# Editing a minibinder against a UPF0033 domain

A tyrosine, with its broad ring and hydrogen-bonding hydroxyl, sits on one helix of our target, a UPF0033 domain-containing protein from Gammaproteobacteria. The binder is an 88-residue miniprotein, and each variant is made from the best design so far and compared with it. Every structure and outcome here is computed, and no affinity has been measured.

Target sequence: MQELNFMGMKCPKPLYELQKFLKNNSQCSTFKVFCDDKNAIGDFKSFEDFGVIKINSTNKKDNVIIFEITRAQQNV

Starting binder: GISIDDLLKIAENSVKVKKYSVLKDRKMLIVEARIRGYSVLIFLSPKGARYFLMNENGEPPSEEEYKEAEKLVEELIKELLEEFKELQ

Backbone model:
């Protein structure tokens, strides 16, 4: 499972980087994201609300927030 | 219904749009724009719009910066939504 390290980034920068990753890596459907800004939870929730991603889990360990994410897919 | 080409026309015809992405299966336009130095990421769909701002330095905007940019971004969103609805 691919892992994205967004530690040290302040919102909304993790959202911008996630969007760039999704655009450039269409074959990667499930991945982990590491953040340390609590505001990323709300930003990624916005992506989920618009149907860009599904957040499978959010885990907090020390100061690290770990998201497991599946990009949204449908038949074409 | 709206096509991928129609969404691309909306993004291409805006002088304020720098980059865009289309999620065809969601009929959604993701717009990256610069407005007076602010970096804006906009999500557009038939159901509505949401946006996110970074200042000229690539950092979260201050409260004052956000209020300054908010009107400009909302104006762009209104223009894009109107074009988006006309294509439906």

## 1. L41F

Q: Is the L41F variant predicted to be the better binder here?

A: No, it is predicted to be worse. The edit puts an aromatic ring on the binder's third strand. Neither the starting design nor this variant settles into a reliable pose, so contacts cannot explain the difference. L41 stays.

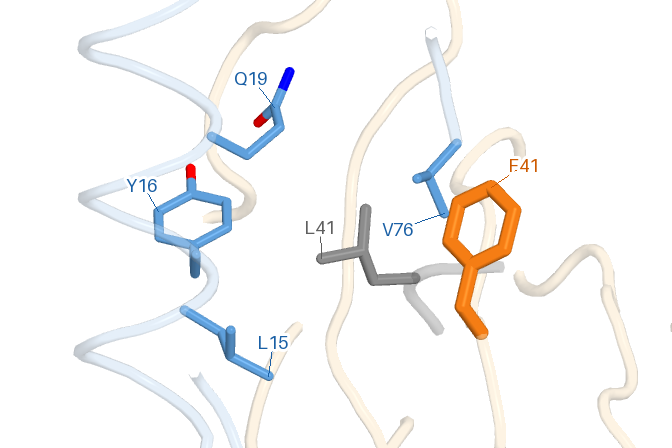
L41F near target L15, Y16, Q19 and V76, with the old side chain in gray, the new one in orange and target residues in blue. Dashes in these pictures mark polar contacts in a single prediction; the text counts only contacts that most of the models share.

## 2. G48R

Q: What would you expect G48R to do to the strength of binding, if anything?

A: Probably strengthen it. With glycine at this spot on the fourth strand, the binder has no convincing placement. With arginine it gains one, and R48 lies against target F50. The long side chain plausibly gives that ring a surface that glycine cannot offer. G48R is carried forward.

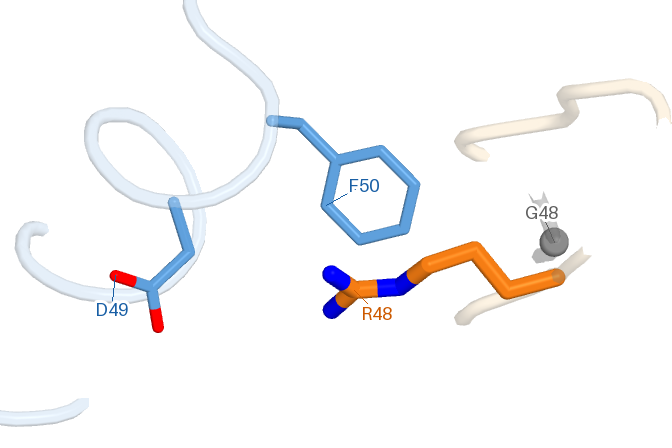
G48R beside target D49 and F50.

## 3. I30V

Q: Would I30V hurt how this binder sticks to the target?

A: Yes, it is predicted to hurt. I30, on the binder's second strand, rests against target Q19 and V52. Valine, one carbon smaller, only grazes Q19 and loses V52, which suggests that this spot needs isoleucine's reach. I30 stays.

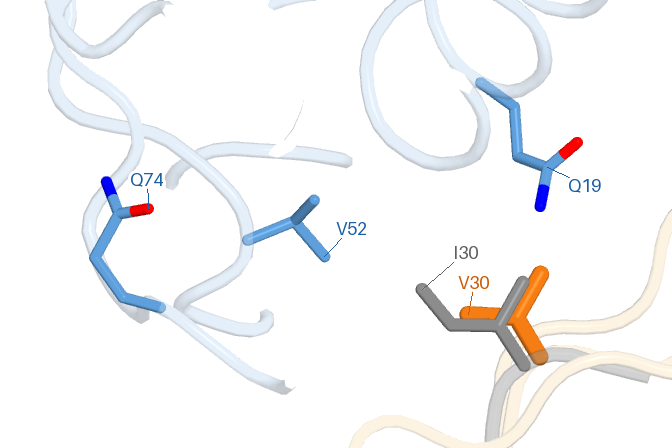
I30V with target Q19, V52 and Q74.

## 4. E59S

Q: How does E59S compare with the best design so far?

A: It probably underperforms it. Binder E59, in a loop, just brushes target K13, while serine makes no lasting contact. Elsewhere, binder E32 loses its salt bridge to target K23, binder K19 moves away from that same lysine, and binder P60 leaves target P12. Binder R26 and F52 pick up target Q73 and S46, respectively, but apparently do not compensate. The glutamate's charge may help hold the loop near K13, and it is kept.

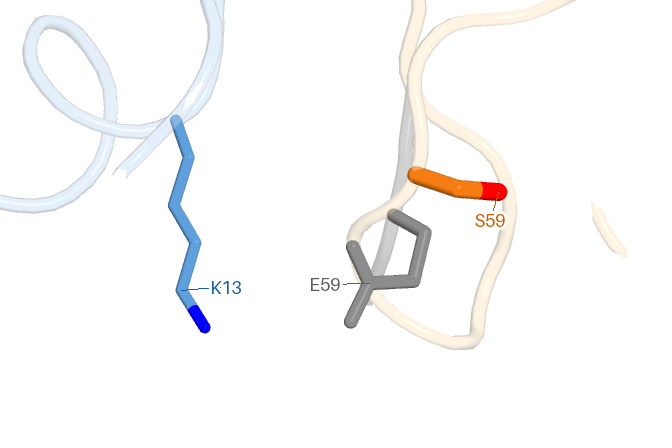
E59S near target K13.

## 5. L23M+R48K

Q: How would binding to the target shift if the binder took on L23M+R48K?

A: It would probably not shift. On the binder's first strand, M23 touches target V52 and Q74 just as leucine does. K48 keeps the contact with target F50 and adds a hydrogen bond to the backbone of target D49, while binder K24 meets target N75. Both edits preserve the side chain's general character, which may be why the pair is tolerated. Neither is adopted.

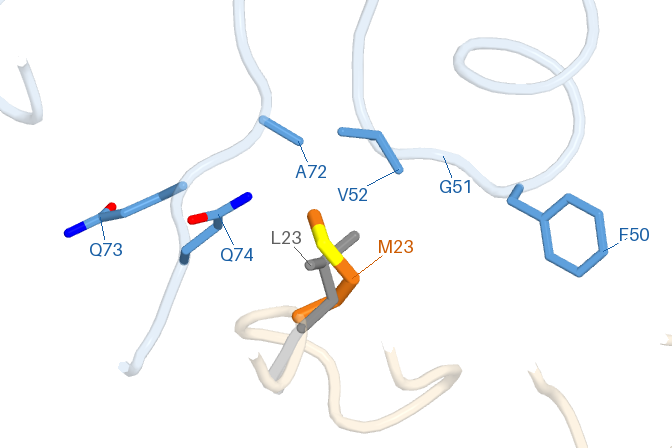
L23M among target F50, G51, V52, A72, Q73 and Q74.

## 6. E32P+R48Y

Q: What does E32P+R48Y do to the binder's affinity for the target?

A: It lowers the predicted affinity sharply. Before the edits, binder E32 forms a salt bridge with target K23 and binder R48 leans on target F50; afterward, no dependable pose remains. Proline removes the charge and may distort the second strand, while tyrosine replaces a flexible cation with a stiff ring. Either could be responsible, and both are dropped.

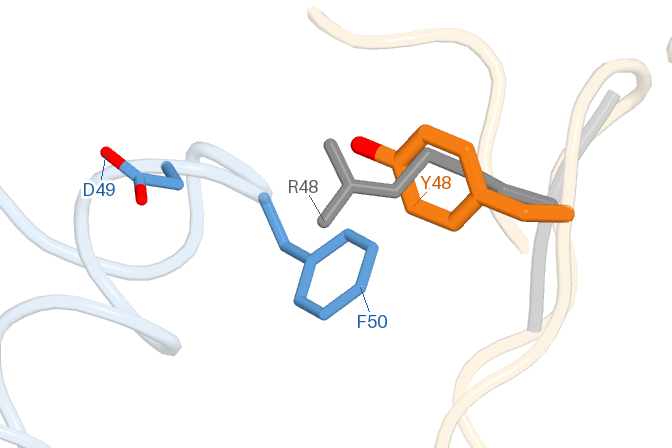
R48Y beside target D49 and F50.

## 7. L53Y

Q: Is the L53Y variant predicted to bind better than the best design so far?

A: No, it is predicted to be far worse. Binder L53, on the fourth strand, makes only glancing contact with target P12 and Y16, yet with tyrosine the pose becomes uncertain. Such light contacts do not explain so large a loss; the ring may disturb the binder's own packing. L53 stays.

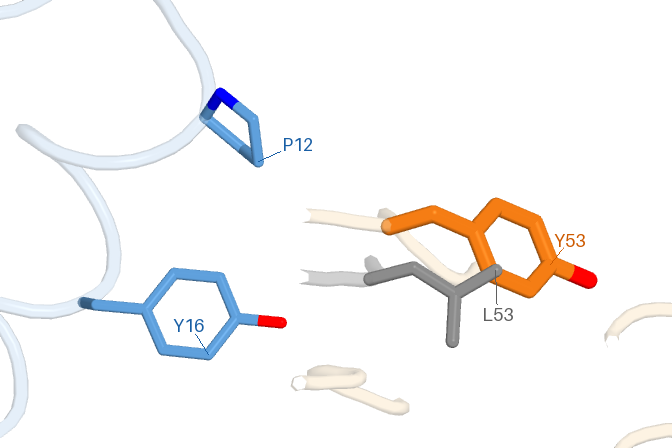
L53Y near target P12 and Y16.

## 8. R48M

Q: What effect, if any, would you expect R48M to have on binding?

A: It would probably weaken it. Methionine still lies against target F50, and binder R50 gains a contact with target S46. Touching the ring therefore seems insufficient. Arginine's positive tip, which can interact favorably with an aromatic face or the neighboring target D49, may supply the rest. R48 stays.

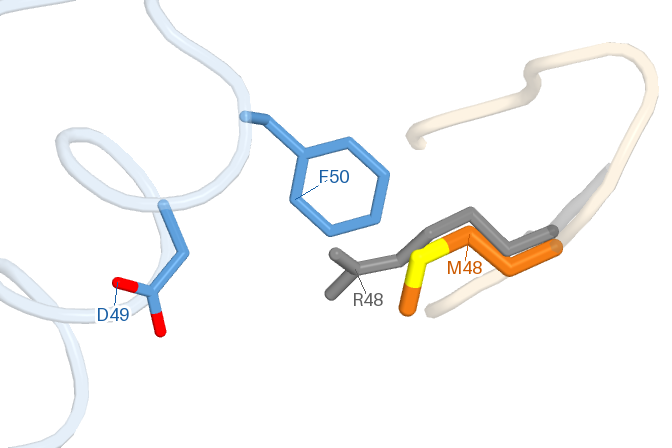
R48M beside target D49 and F50.

## 9. R48E

Q: Would R48E hurt the binder's hold on the target?

A: Yes, it is predicted to hurt. Glutamate also keeps the contact with target F50, so that contact does not account for the decline. The reversed charge, close to acidic target D49, is a plausible cause and fits the methionine result. The edit is set aside.

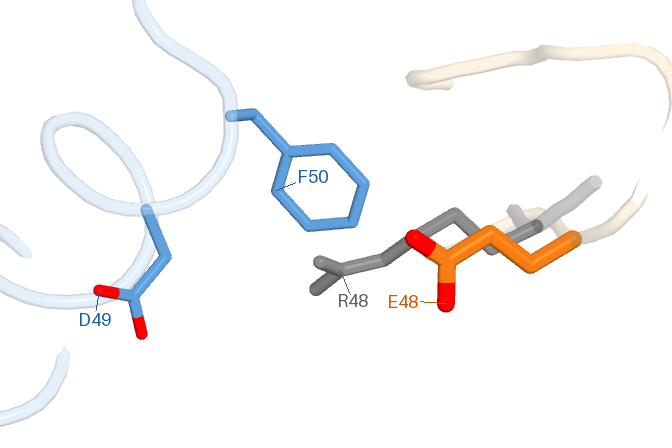
R48E beside target D49 and F50.

## 10. E32D+R50K

Q: How does E32D+R50K measure up against the best design so far?

A: It probably falls short. The shorter D32 loses the salt bridge to target K23 and only skims target Y16. On the fourth strand, binder K50 keeps arginine's hydrogen bond to target S46 and its contact with target F50, and also presses against S46. Binder S39 and V40 gain contacts with Y16, but binder L23 leaves target V52 and binder P60 leaves target P12. The broken salt bridge is a reasonable suspect, though the edits are not tested separately. Neither is kept.

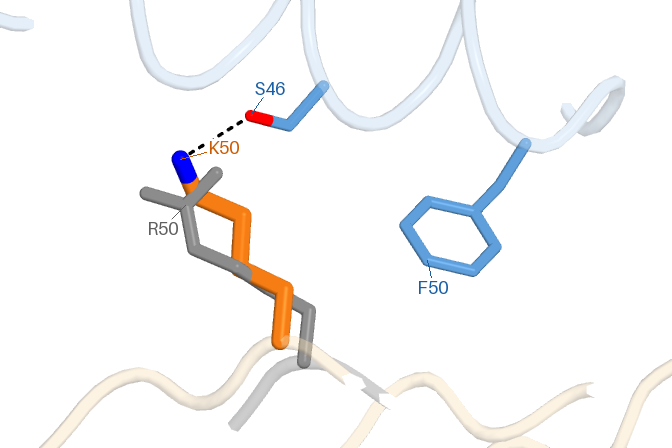
R50K with target S46 and F50.

## 11. M54F

Q: How would binding shift if the binder took on M54F?

A: It would likely weaken a great deal. Binder M54, on the fourth strand, nestles against target P12, K13 and Y16. With phenylalanine, the binder can no longer be placed reliably. A flexible chain can probably follow this uneven surface where a rigid ring cannot. M54 stays.

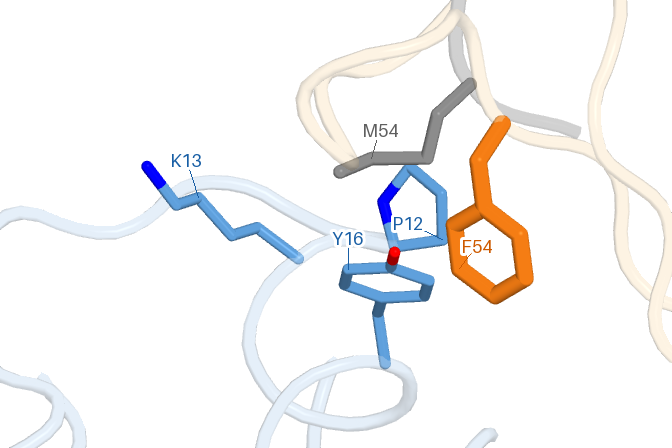
M54F among target P12, K13 and Y16.

## 12. F52M

Q: What does F52M do to affinity for the target?

A: It is predicted to lower it. Binder F52, also on the fourth strand, sets its ring against target P12, L15 and D43, while its backbone hydrogen-bonds to target Y16. The methionine variant has no trustworthy pose. Here a broad, rigid side chain seems to seat the strand better than a flexible one. F52 stays.

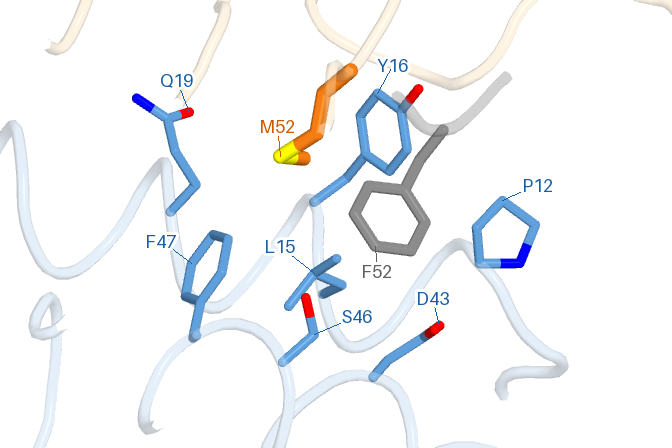
F52M with target P12, L15, Y16, Q19, D43, S46 and F47.

## 13. R26Q

Q: Is the R26Q variant predicted to be the better binder?

A: Yes, it is predicted to be better. In this binder loop, arginine and glutamine both rest on target G51, so the contacts leave the gain unexplained. A neutral side chain of moderate length may simply sit more comfortably there. R26Q joins G48R in the best design so far.

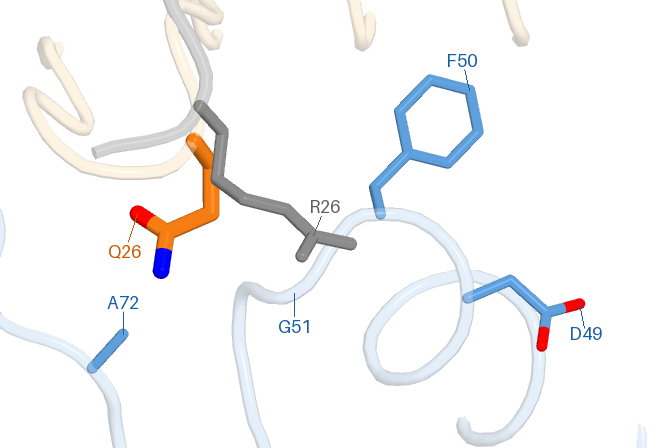
R26Q near target D49, F50, G51 and A72.

## 14. V22M+F43G

Q: What would you expect V22M+F43G to do to binding strength, if anything?

A: Probably weaken it greatly. Binder V22, on the first strand, shares a backbone-to-backbone hydrogen bond with target N75, and binder F43, on the third, meets target F47 and F50. The variant has no well-defined pose. Glycine strips away a hydrophobic surface and may loosen the strand, but V22M could also contribute. Both edits are discarded.

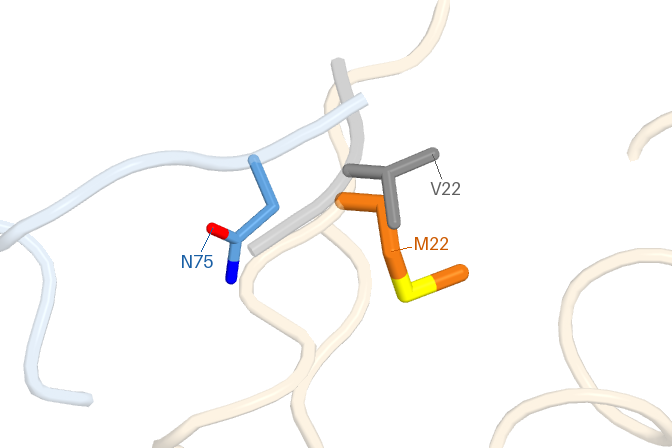
V22M beside target N75.

## 15. F52M

Q: Would F52M hurt binding in the design that now carries Q26?

A: Yes, it is predicted to hurt badly. Binder F52 contacts target L15 and hydrogen-bonds through its backbone to target Y16. With methionine the pose shifts, and M52 lies against target Y16, Q19 and F47.

The backbone bond to Y16 passes to binder L53, binder F43 reaches target V52, and binder L23 trades V52 for target A72. Binder S21 and I30 lose their packing against target Q74 and Q19, respectively. As before, the ring appears to hold the binder in position, so F52 stays.

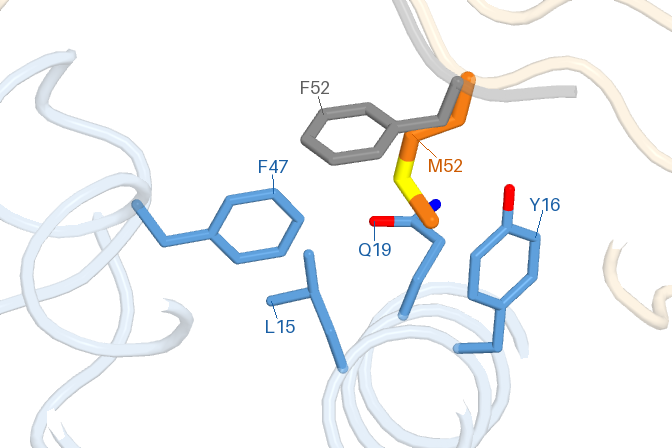
F52M with target L15, Y16, Q19 and F47, the old binder laid onto the new pose.

## 16. Q26T

Q: How does Q26T fare against the best design so far?

A: It probably underperforms it. Binder Q26 sits against target G51, whereas threonine only brushes target F50 and G51. The short, branched side chain probably lacks the reach. Since the longer arginine also trails glutamine, length cannot be the whole story. Q26 stays.

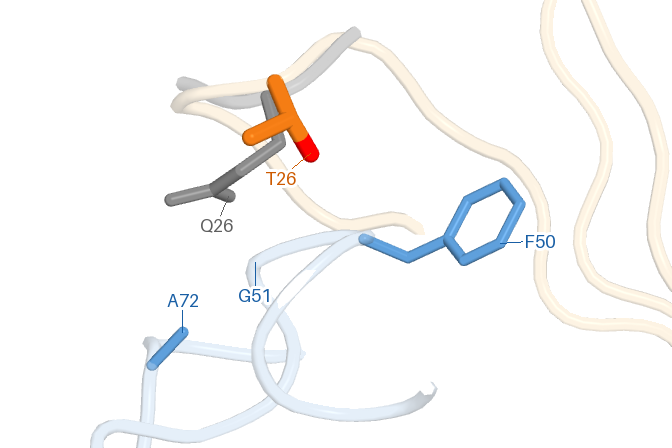
Q26T near target F50, G51 and A72.

## 17. L23R+L41H

Q: How would binding to the target change with L23R+L41H?

A: It would likely weaken sharply. Binder L23 contacts target V52 and Q74. Binder L41 fits against target L15, Y16 and F47, with a backbone hydrogen bond to Y16. After the edits, no credible pose is found. Both put polar groups on largely nonpolar surfaces, a likely cost that cannot be assigned to either alone. Both leucines stay.

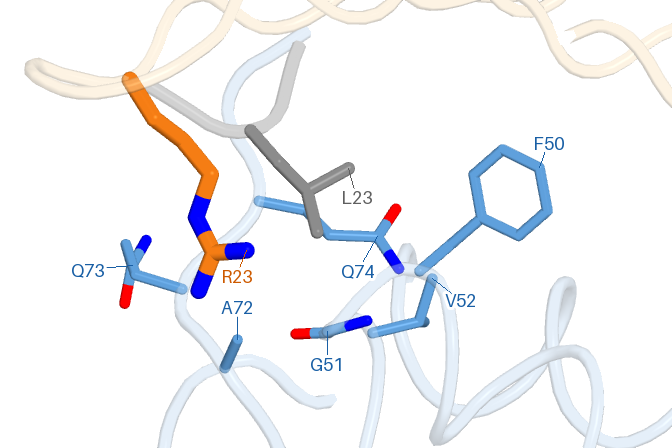
L23R with target F50, G51, V52, A72, Q73 and Q74, the variant laid onto the earlier design's pose.

## 18. R48H

Q: What does R48H do to the binder's affinity?

A: It lowers the predicted affinity greatly. In the best design so far, binder R48 both lies on target F50 and hydrogen-bonds to the backbone of target D49. Histidine keeps only the F50 contact. Being shorter and mostly uncharged, it probably cannot do both jobs, as arginine and lysine can. R48 stays.

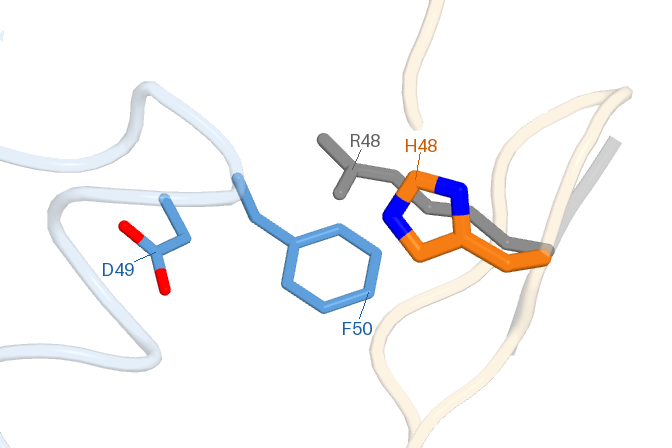
R48H beside target D49 and F50.

## 19. M28V+F43V

Q: Is the M28V+F43V variant predicted to be the better binder here?

A: Yes, it is predicted to be better. On the binder's second strand, V28 keeps methionine's contact with target F50 but gives up target V52. V43 touches target F47 and F50, as phenylalanine does. Binder S45 now reaches F50, and binder F52 reaches target D43. Compact valines suit strands and may let the sheet settle closer, though neither edit can be credited alone. Both are kept.

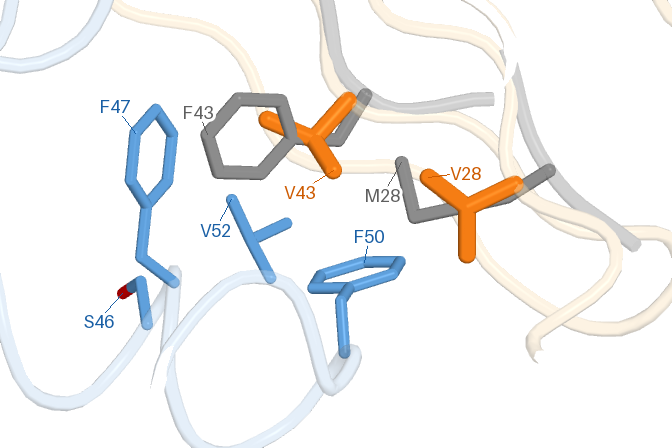
M28V+F43V with target S46, F47, F50 and V52.

## The resulting design

The best design overall carries R26Q+M28V+F43V+G48R. It has a confidently modelled interface and is predicted to bind far better than the starting design.

Final binder: GISIDDLLKIAENSVKVKKYSVLKDQKVLIVEARIRGYSVLIVLSPKRARYFLMNENGEPPSEEEYKEAEKLVEELIKELLEEFKELQ

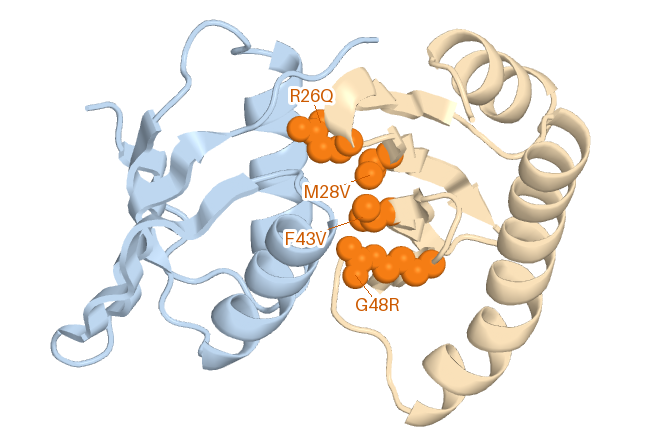
The whole final complex, with the target in pale blue, the binder in pale orange and side chains that differ from the start as orange spheres.

## What this target wants from a binder

The predictions favor a sheet laid across two aromatic landmarks, target Y16 and F50. Around Y16 and its neighbors, they favor leucine at binder position 41, a phenylalanine ring at 52 and flexible methionine at 54. The backbones of binder S39, L41 and F52 hydrogen-bond to the Y16 side chain.

Around target F50, they favor a long, positive side chain at binder position 48, with arginine the best supported, and the pair of valines at 28 and 43. Binder S45 and R50 add to the cover over that ring.

Toward the edges, the favored design has glutamine at 26 against target G51, isoleucine at 30 reaching target Q19 and V52, and leucine at 23 against target V52 and Q74. Binder S21 and V22 hydrogen-bond to the target's tail, E32 pairs with target K23, and glutamate is preferred to serine at 59.

The predictions argue against added aromatic bulk at binder positions 41, 53 and 54, methionine at 52, shorter side chains at 26 and 30, and neutral or acidic residues at 48. With less certainty, because these edits come in pairs, they also disfavor glycine at 43, polar residues at 23 and 41, and losing the glutamate at 32.